The starting design is a nanobody that sits against a largely helical face of RaiA, a ribosome-associated translation inhibitor, here from an FCB group bacterium.

Target sequence: MKISITARHFSISEETRAYVDNEIKKILKIFDRIISANIILEKIKDYEYETEIIVQAPIKTLTIHEKDEDLIKSVDLAVGKMIRQLKKYKGQFKTKHEKFNDDQ

Starting nanobody: QVQLAESGGGLVQPGGSLRLSCSASGGTDDVRTMGWYRQAPGKQRELVASIRLLGGGGTNYADSVKGRFTISRDNVEKRVYLEMNNLKPEDTAVYYCNAIAYYERYWGQGTQVTVSS

Here is the predicted structure of the unmutated complex.
Amino acid sequence: MKISITARHFSISEETRAYVDNEIKKILKIFDRIISANIILEKIKDYEYETEIIVQAPIKTLTIHEKDEDLIKSVDLAVGKMIRQLKKYKGQFKTKHEKFNDDQ
Amino acid sequence: QVQLAESGGGLVQPGGSLRLSCSASGGTDDVRTMGWYRQAPGKQRELVASIRLLGGGGTNYADSVKGRFTISRDNVEKRVYLEMNNLKPEDTAVYYCNAIAYYERYWGQGTQVTVSS
Repeated sequence: MKISITARHFSISEETRAYVDNEIKKILKIFDRIISANIILEKIKDYEYETEIIVQAPIKTLTIHEKDEDLIKSVDLAVGKMIRQLKKYKGQFKTKHEKFNDDQ
Repeated sequence: QVQLAESGGGLVQPGGSLRLSCSASGGTDDVRTMGWYRQAPGKQRELVASIRLLGGGGTNYADSVKGRFTISRDNVEKRVYLEMNNLKPEDTAVYYCNAIAYYERYWGQGTQVTVSS
């Protein structure tokens, strides 16, 4: 399991890095088969930040992007979007309770 | 489901002051950030000010309002205030309260601020 946090074109404080690390660890708890998580924080220009999260999972790579004029809001939105996608992906591995009468 | 209630908008002369208020209700355990965006006619919505409710209360302001506007919070009531001083005609817009809670954006309905002689 590997986690990386990269800031492009700007520096982030230790407090911000710790916040992001904490939030990414919540993503990893959703699905124990995650191979790696890469988080890229980018300052595109003044008041325009983008958070990209790339999760390597079995047979699929999940990628999301979120922007906001506030860096931490872009992180929060990206984490939320990835959580939703991971829950959907994880559900696809489970045997659905089909509405068949054969209840083994 | 978070609901946001705004108040405090109105008509004021240049150089005047207003105080906006916004409260969050309806499941507020994970309200992370609150703040204000504004949209003037024919312009894109822009950030005015935001404040962290989780952590140390860090603030962010648009350059155009620094030194004139102050955002503050009441974590107990899940409420934020925007003190707007030395208002200018360029501050005329609909001001929207915004929150990030449960990893989603929530918006108020907006309150009109008009700065005119």

Residues are numbered sequentially along each chain, not by an antibody scheme. All structures and binding effects here are computed predictions, not measurements.

From CDR1, the binder's Arg32 reaches the target's Tyr19, Glu23 and Asp76. From CDR3, Ile100 and Tyr103 lie along the target helix running from Ile72 to Arg84, while Arg105 pairs with the target's Asp68. CDR2 meets the target's Asp70 and Ile72, and framework residues contact its Tyr47, Asp68, Glu69 and Lys73. Each trial swaps binder residues in the parent, the best design so far.

## Trial 1: position 32

Gain, loss or no change from arginine 32 to valine? A large predicted loss. In the parent, this CDR1 arginine hydrogen-bonds to the target's Tyr19 and forms salt bridges with its Glu23 and Asp76. The variant cannot be placed reliably, plausibly because a short, uncharged valine can replace none of these links.

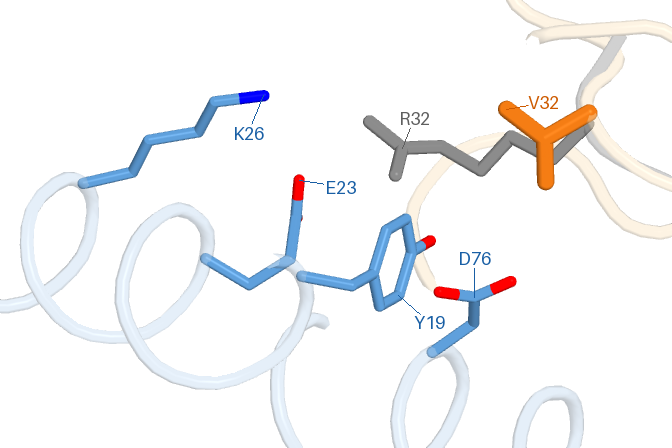
Arginine 32 to valine, laid onto the parent's pose near Tyr19, Glu23, Lys26 and Asp76, with the old side chain gray, the new one orange and target residues blue. Here and below, any dashes link polar atoms that lie close in one sampled model; a bond that most other predictions lack is treated as absent in the text.

## Trial 2: positions 33 and 53

Is threonine 33 to histidine, with leucine 53 to tryptophan, an upgrade or a downgrade? A predicted upgrade. In CDR1, threonine rests against the target's Lys73; histidine keeps that contact, adds Ile72 and hydrogen-bonds to Asp76. Position 53, in CDR2, has no lasting contact either way. Histidine's longer reach may outweigh some hydrogen bonds lost elsewhere, though neither swap is isolated. Both are carried forward.

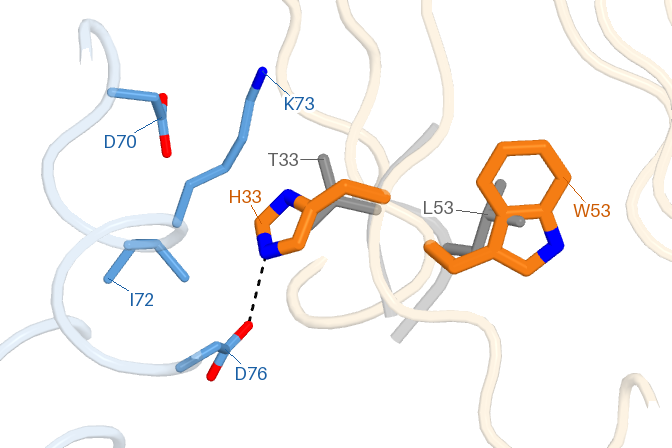
Threonine 33 to histidine and leucine 53 to tryptophan, with the target's Asp70, Ile72, Lys73 and Asp76.

## Trial 3: positions 50 and 100

What does serine 50 to threonine, with isoleucine 100 to glutamine, do to binding? It is predicted to weaken it sharply. The parent's Ser50, in CDR2, only grazes the target's Lys73, while Ile100 nestles against Lys73 and Leu77. No dependable pose emerges for the variant. A polar glutamine may suit that greasy spot poorly, but threonine could share the blame.

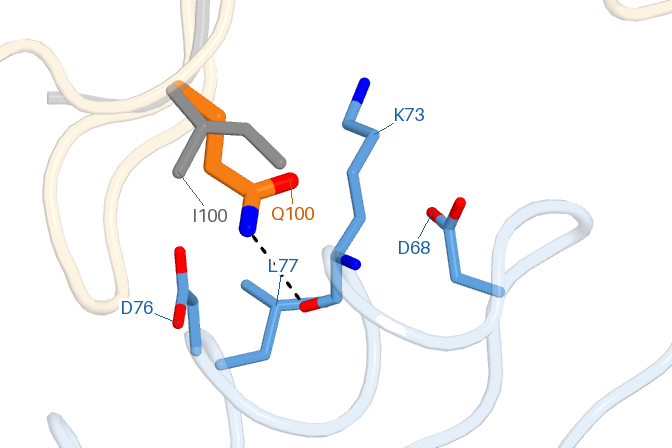
Isoleucine 100 to glutamine, with the target's Asp68, Lys73, Asp76 and Leu77.

## Trial 4: positions 52 and 104

What happens if we go with arginine 52 to tyrosine and glutamate 104 to tryptophan? Predicted binding gets much weaker. The original residues, in CDR2 and CDR3, merely brush the target. Tyr52 now hydrogen-bonds to the target's Asp70 and leans on Ile72, and Trp104 lies against the target's Arg84. These added contacts do not explain the decline.

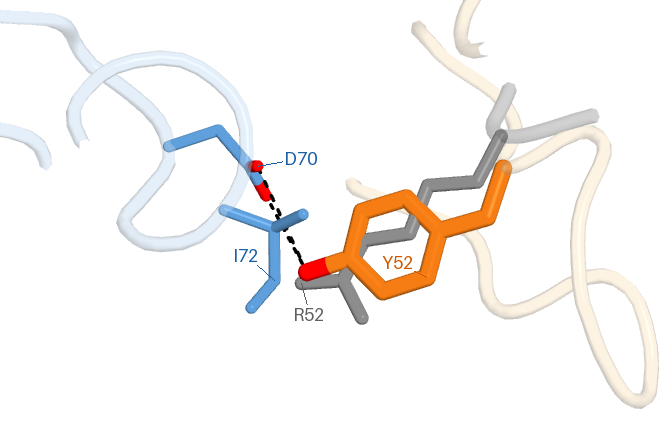
Arginine 52 to tyrosine, with the target's Asp70 and Ile72.

## Trial 5: position 105

Gain, loss or no change from arginine 105 to tyrosine? A large loss in the model. Arginine forms a salt bridge with the target's Asp68 and rests against Leu77. With tyrosine, the binder's placement becomes uncertain, suggesting that a neutral ring cannot stand in for a long, charged side chain.

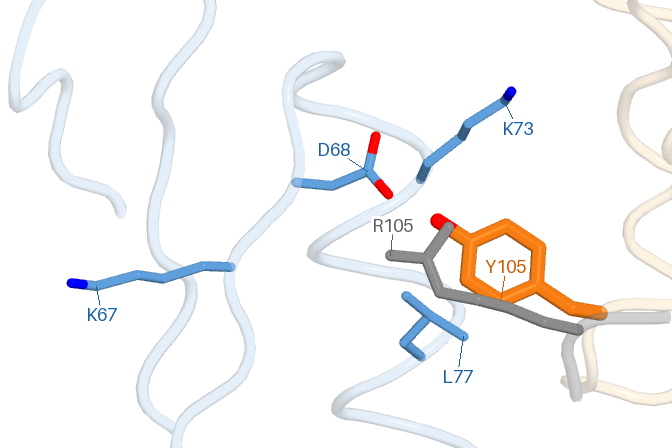
Arginine 105 to tyrosine, with the target's Lys67, Asp68, Lys73 and Leu77.

## Trial 6: positions 54 and 105

Is leucine 54 to isoleucine, with arginine 105 to isoleucine, an upgrade or a downgrade? A steep predicted downgrade. The parent's Leu54, in CDR2, has no consistent contact, whereas Arg105 holds the target's Asp68. The variant has no trustworthy pose. Losing that salt bridge is the likelier cause, although the swaps are not separated.

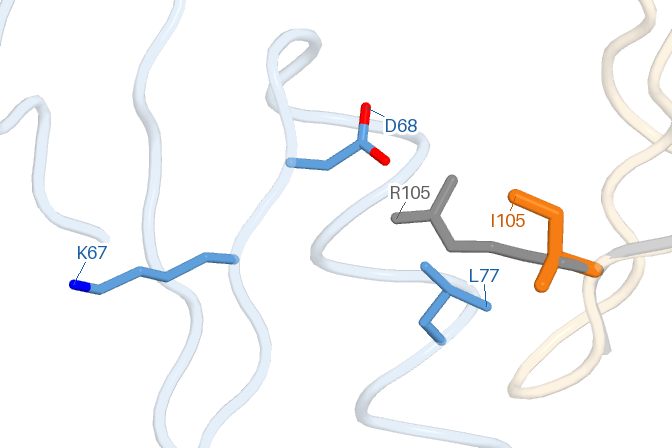
Arginine 105 to isoleucine, laid onto the parent's pose near the target's Lys67, Asp68 and Leu77.

## Trial 7: position 103

What does tyrosine 103 to phenylalanine do to binding? It greatly weakens predicted binding. Tyrosine hydrogen-bonds to the target's Glu23 and lies over Asp76, Val79, Gly80 and Ile83. Phenylalanine, lacking only the hydroxyl, loses the bond and touches just the target's Gly80 and Arg84. The hydroxyl probably holds the ring in place.

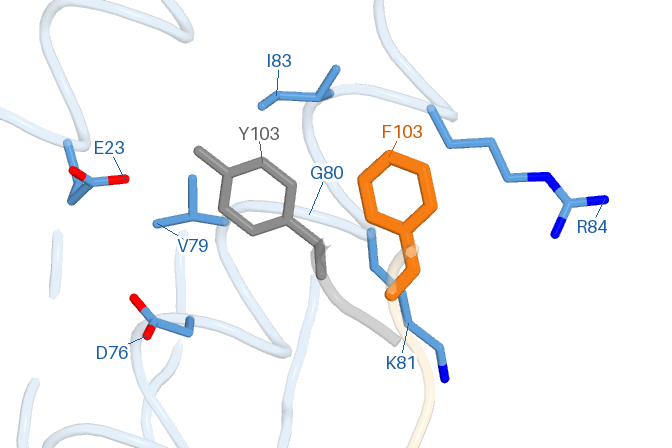
Tyrosine 103 to phenylalanine, with target residues including Glu23, Asp76, Val79, Gly80, Ile83 and Arg84.

## Trial 8: positions 55 and 102

What happens if we go with glycine 55 to leucine and tyrosine 102 to asparagine? Predicted binding improves. Where glycine makes no lasting contact, leucine extends CDR2 onto the target's Glu15, Tyr19 and Ile72. Position 102, in CDR3, stays unengaged. The binder's Arg32 also regains its hydrogen bond to the target's Tyr19, and Ser50 gains one to Lys73. Covering nonpolar surface plausibly helps, but the credit belongs to the pair, and both join the parent.

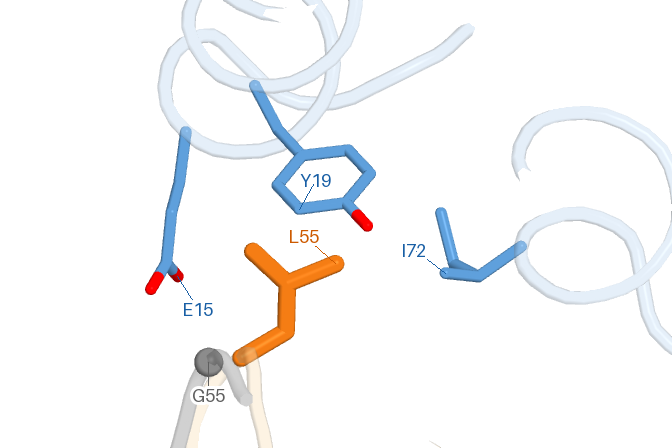
Glycine 55 to leucine, with the target's Glu15, Tyr19 and Ile72.

## Trial 9: positions 33 and 55

Gain, loss or no change from histidine 33 to asparagine with leucine 55 to glycine? Essentially no predicted change. Asn33 keeps the target's Lys73 but loses Ile72 and Asp76, and Gly55 gives up leucine's contacts. Gains elsewhere, including the binder's Tyr37 against the target's Glu69, may compensate. Neither His33 nor Leu55 appears indispensable, but the parent keeps both.

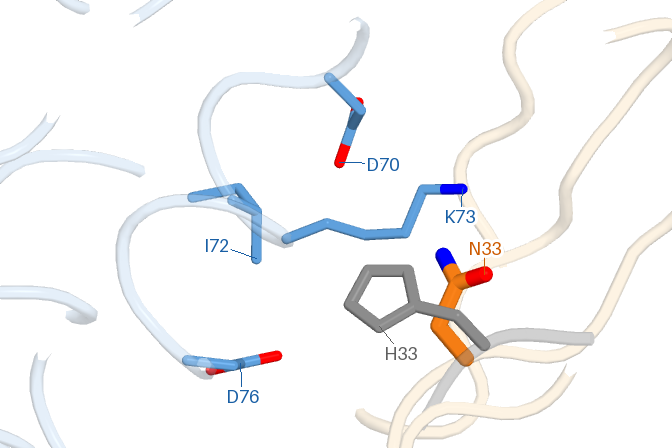
Histidine 33 to asparagine, with the target's Asp70, Ile72, Lys73 and Asp76.

## Trial 10: positions 32 and 100

Is arginine 32 to isoleucine, with isoleucine 100 to phenylalanine, an upgrade or a downgrade? A major downgrade in the model. Ile32 only skims the target's Tyr19 and Asp76, with the salt bridges gone. Phe100 keeps the target's Leu77 but trades Lys73 for Asp76. The missing charge could account for the result, leaving phenylalanine's share unknown.

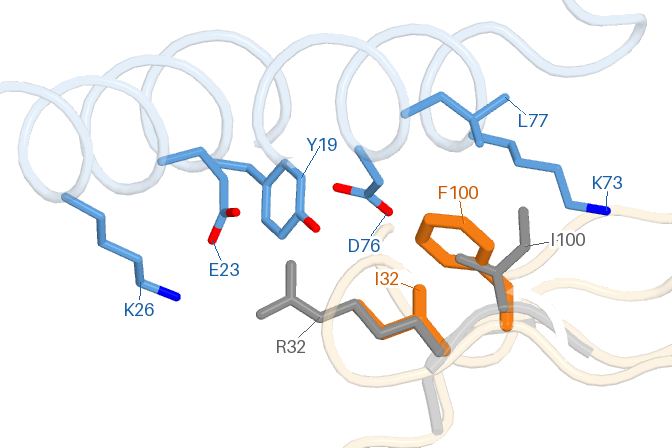
Arginine 32 to isoleucine and isoleucine 100 to phenylalanine, with the target's Tyr19, Glu23, Lys26, Lys73, Asp76 and Leu77.

## Trial 11: position 33

What does histidine 33 to methionine do to binding? It is computed to weaken it severely. Methionine touches the target's Lys73 but loses Ile72 and the hydrogen bond to Asp76. Asparagine loses the same contacts in trial 9 without an overall penalty, so those losses seem an incomplete explanation. A long, nonpolar side chain may fit this charged neighborhood poorly.

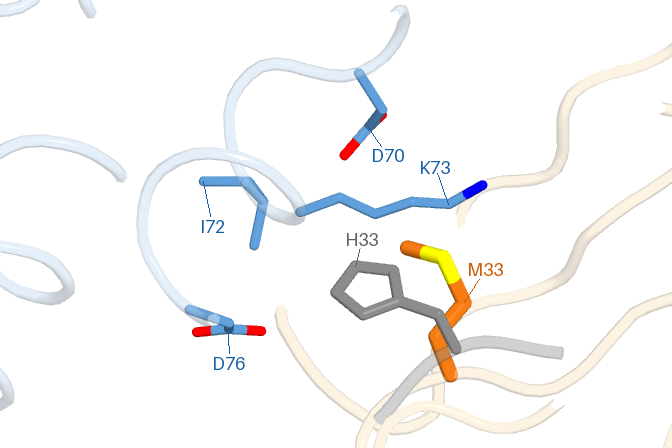
Histidine 33 to methionine, with the target's Asp70, Ile72, Lys73 and Asp76.

## Trial 12: positions 50 and 54

What happens if we go with serine 50 to glutamate and leucine 54 to tyrosine? Predicted binding falls a long way. Glu50 replaces serine's hydrogen bond to the target's Lys73 with a salt bridge, but sits near the negatively charged Asp70. Tyr54 keeps the parent's contact with the target's Tyr19 and adds Ile72, which the binder's Arg52 loses. Repulsion or crowding could be responsible.

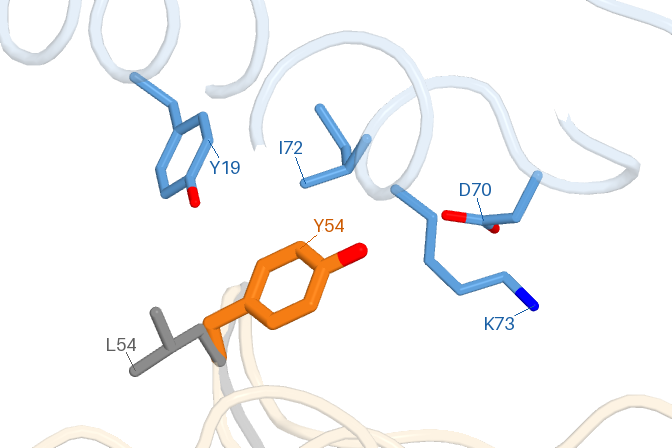
Leucine 54 to tyrosine, with the target's Tyr19, Asp70, Ile72 and Lys73.

## Trial 13: positions 32 and 104

Gain, loss or no change from arginine 32 to tyrosine with glutamate 104 to lysine? A predicted loss. Tyr32 keeps none of arginine's links to the target's Tyr19, Glu23 and Asp76. Lys104 lies against the target's Arg84, which glutamate only grazes. The lost salt bridges are the likely cost, though lysine's effect is not isolated.

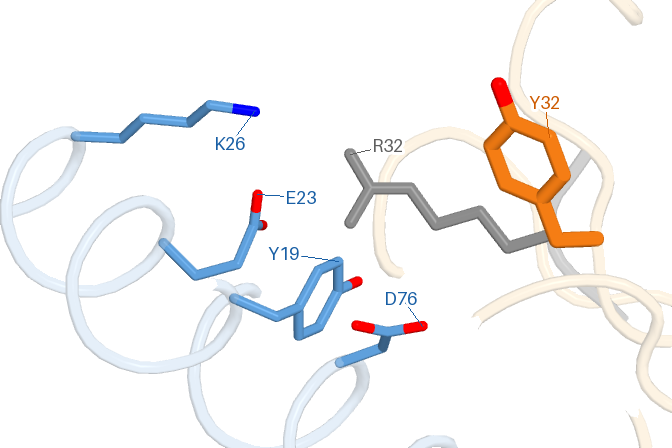
Arginine 32 to tyrosine, with the target's Tyr19, Glu23, Lys26 and Asp76.

## Trial 14: position 105

Is arginine 105 to leucine an upgrade or a downgrade? A computed downgrade. Leucine removes a positive charge from beside the target's Lys73, but loses both the Asp68 salt bridge and the Leu77 contact. Arginine's reach and charge seem worth the nearby repulsion.

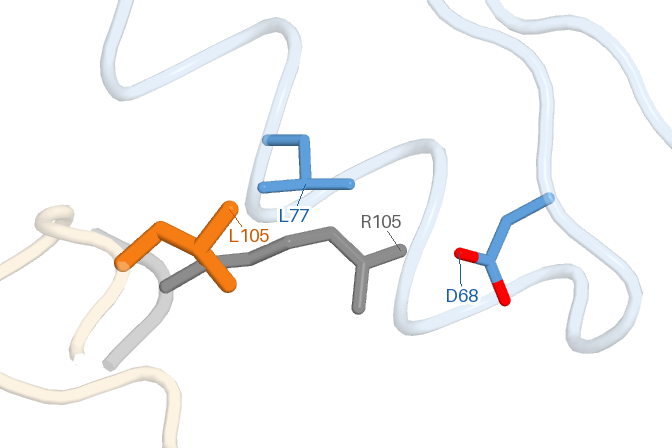
Arginine 105 to leucine, with the target's Asp68 and Leu77.

## Trial 15: position 32

What does arginine 32 to glycine do to binding? It weakens it in the model. With no side chain, the position loses the target's Tyr19, Glu23 and Asp76. Escaping the like charge of the target's Lys26 apparently does not make up for that.

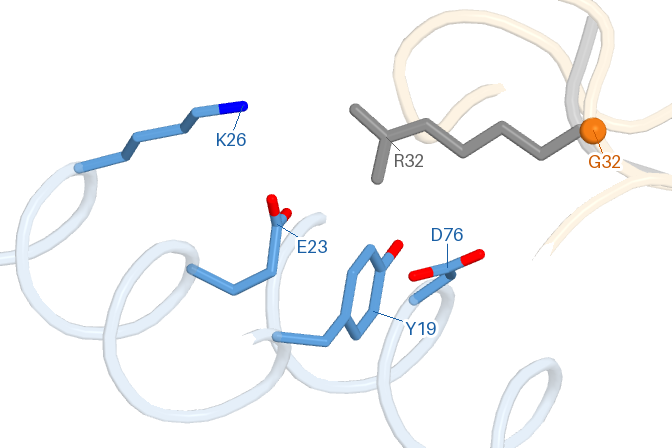
Arginine 32 to glycine, with the target's Tyr19, Glu23, Lys26 and Asp76.

## Trial 16: positions 55 and 105

What happens if we go with leucine 55 to arginine and arginine 105 to leucine? Predicted binding gets far weaker. The swaps remove the residues that cover the target's Tyr19 and Ile72 and pair with its Asp68, and the pose becomes unreliable. Leu105 alone costs less, so arginine at the largely nonpolar position 55 site probably adds harm.

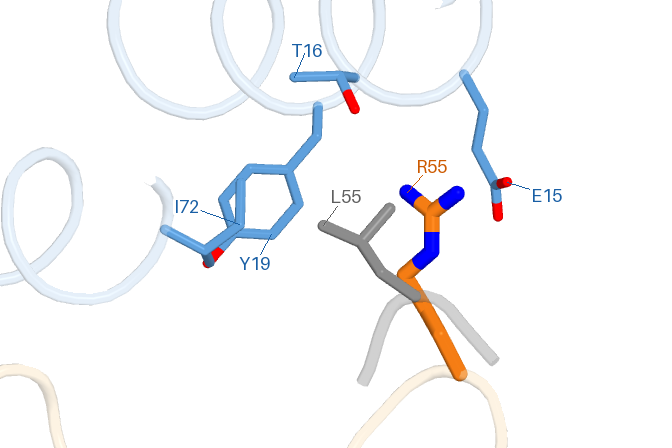
Leucine 55 to arginine, laid onto the parent's pose near the target's Glu15, Thr16, Tyr19 and Ile72.

## Trial 17: position 55

Gain, loss or no change from leucine 55 to isoleucine? A predicted gain. Isoleucine keeps the target's Glu15, Tyr19 and Ile72 and also reaches Thr16, while the binder's Arg32 settles against the target's Asp76. Branching closer to the backbone may give a snugger fit for the same size. The swap is carried forward.

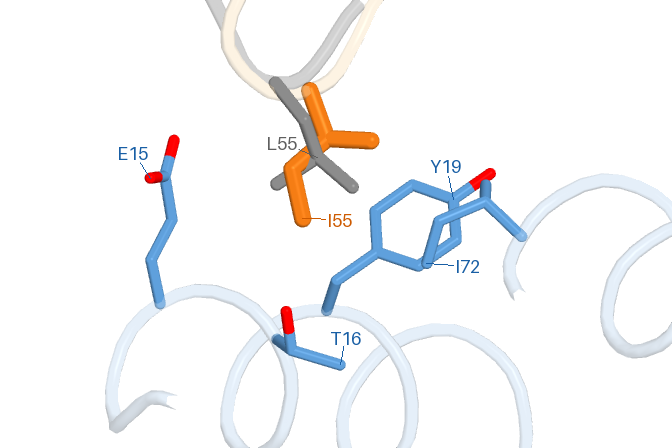
Leucine 55 to isoleucine, with the target's Glu15, Thr16, Tyr19 and Ile72.

## Trial 18: position 32

Is arginine 32 to threonine an upgrade or a downgrade? A large predicted downgrade. Threonine hydrogen-bonds to the target's Asp76 but loses Tyr19 and the salt bridges, and the binder's Ile55 slips off the target's Ile72. A short polar group seems unable to span both target helices as arginine does.

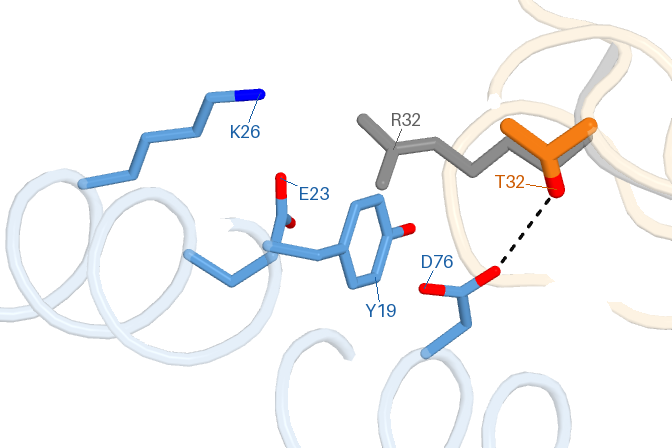
Arginine 32 to threonine, with the target's Tyr19, Glu23, Lys26 and Asp76.

## Trial 19: positions 55 and 100

What does isoleucine 55 to methionine, with isoleucine 100 to valine, do to binding? It is predicted to weaken it. Met55 still touches the target's Glu15, Thr16, Tyr19 and Ile72, and Val100 still touches Lys73 and Leu77, so their contacts do not explain the drop. Elsewhere, the binder's Ser50 loses its hydrogen bond to the target's Lys73, perhaps reflecting a looser fit.

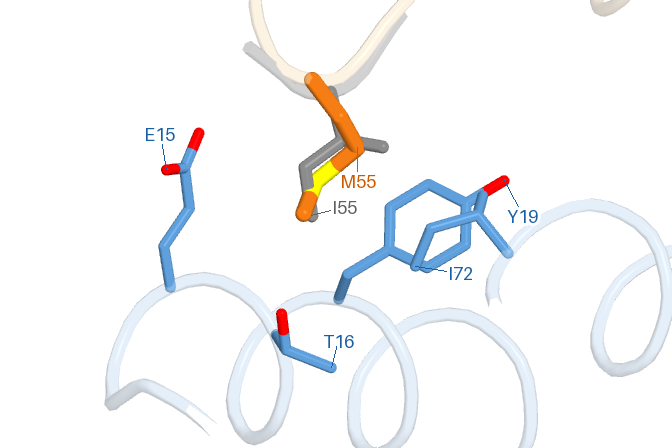
Isoleucine 55 to methionine, with the target's Glu15, Thr16, Tyr19 and Ile72.

## The best design

The best design comes from trial 17 and differs from the start at His33, Trp53, Ile55 and Asn102. Its predicted binding is far better than the starting design's, and its interface is modelled with confidence.

Final nanobody: QVQLAESGGGLVQPGGSLRLSCSASGGTDDVRHMGWYRQAPGKQRELVASIRWLIGGGTNYADSVKGRFTISRDNVEKRVYLEMNNLKPEDTAVYYCNAIANYERYWGQGTQVTVSS

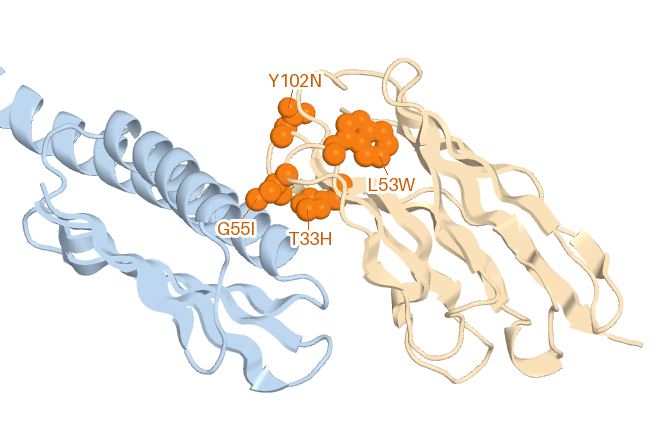
The whole final complex, with the target pale blue, the binder pale orange and side chains that differ from the start as orange spheres.

## What this target wants

The predictions favor long, positive side chains facing the target's acidic residues: the binder's Arg32 at Glu23 and Asp76, and its Arg105 at Asp68. Every variant replacing either fares worse. They also favor tyrosine at binder position 103, with its ring on the target helix and its hydroxyl at the target's Glu23.

Around these anchors, the predictions favor isoleucine at binder position 55, covering the target's Tyr19 and Ile72, and histidine at 33, beside the target's Lys73 and Asp76. Ile100 and a small Ser50 look worth keeping, though both are only changed in paired swaps. The binder's Trp53 and Asn102 make no lasting target contacts, and their own contributions are unknown.

The predictions argue against neutral residues at binder positions 32 and 105, phenylalanine at 103, methionine at 33 and probably arginine at 55. Extra contacts alone are a poor guide, since variants that add aromatic rings at 52 and 104, or at 54 alongside glutamate at 50, touch new target residues yet are predicted to bind much less well.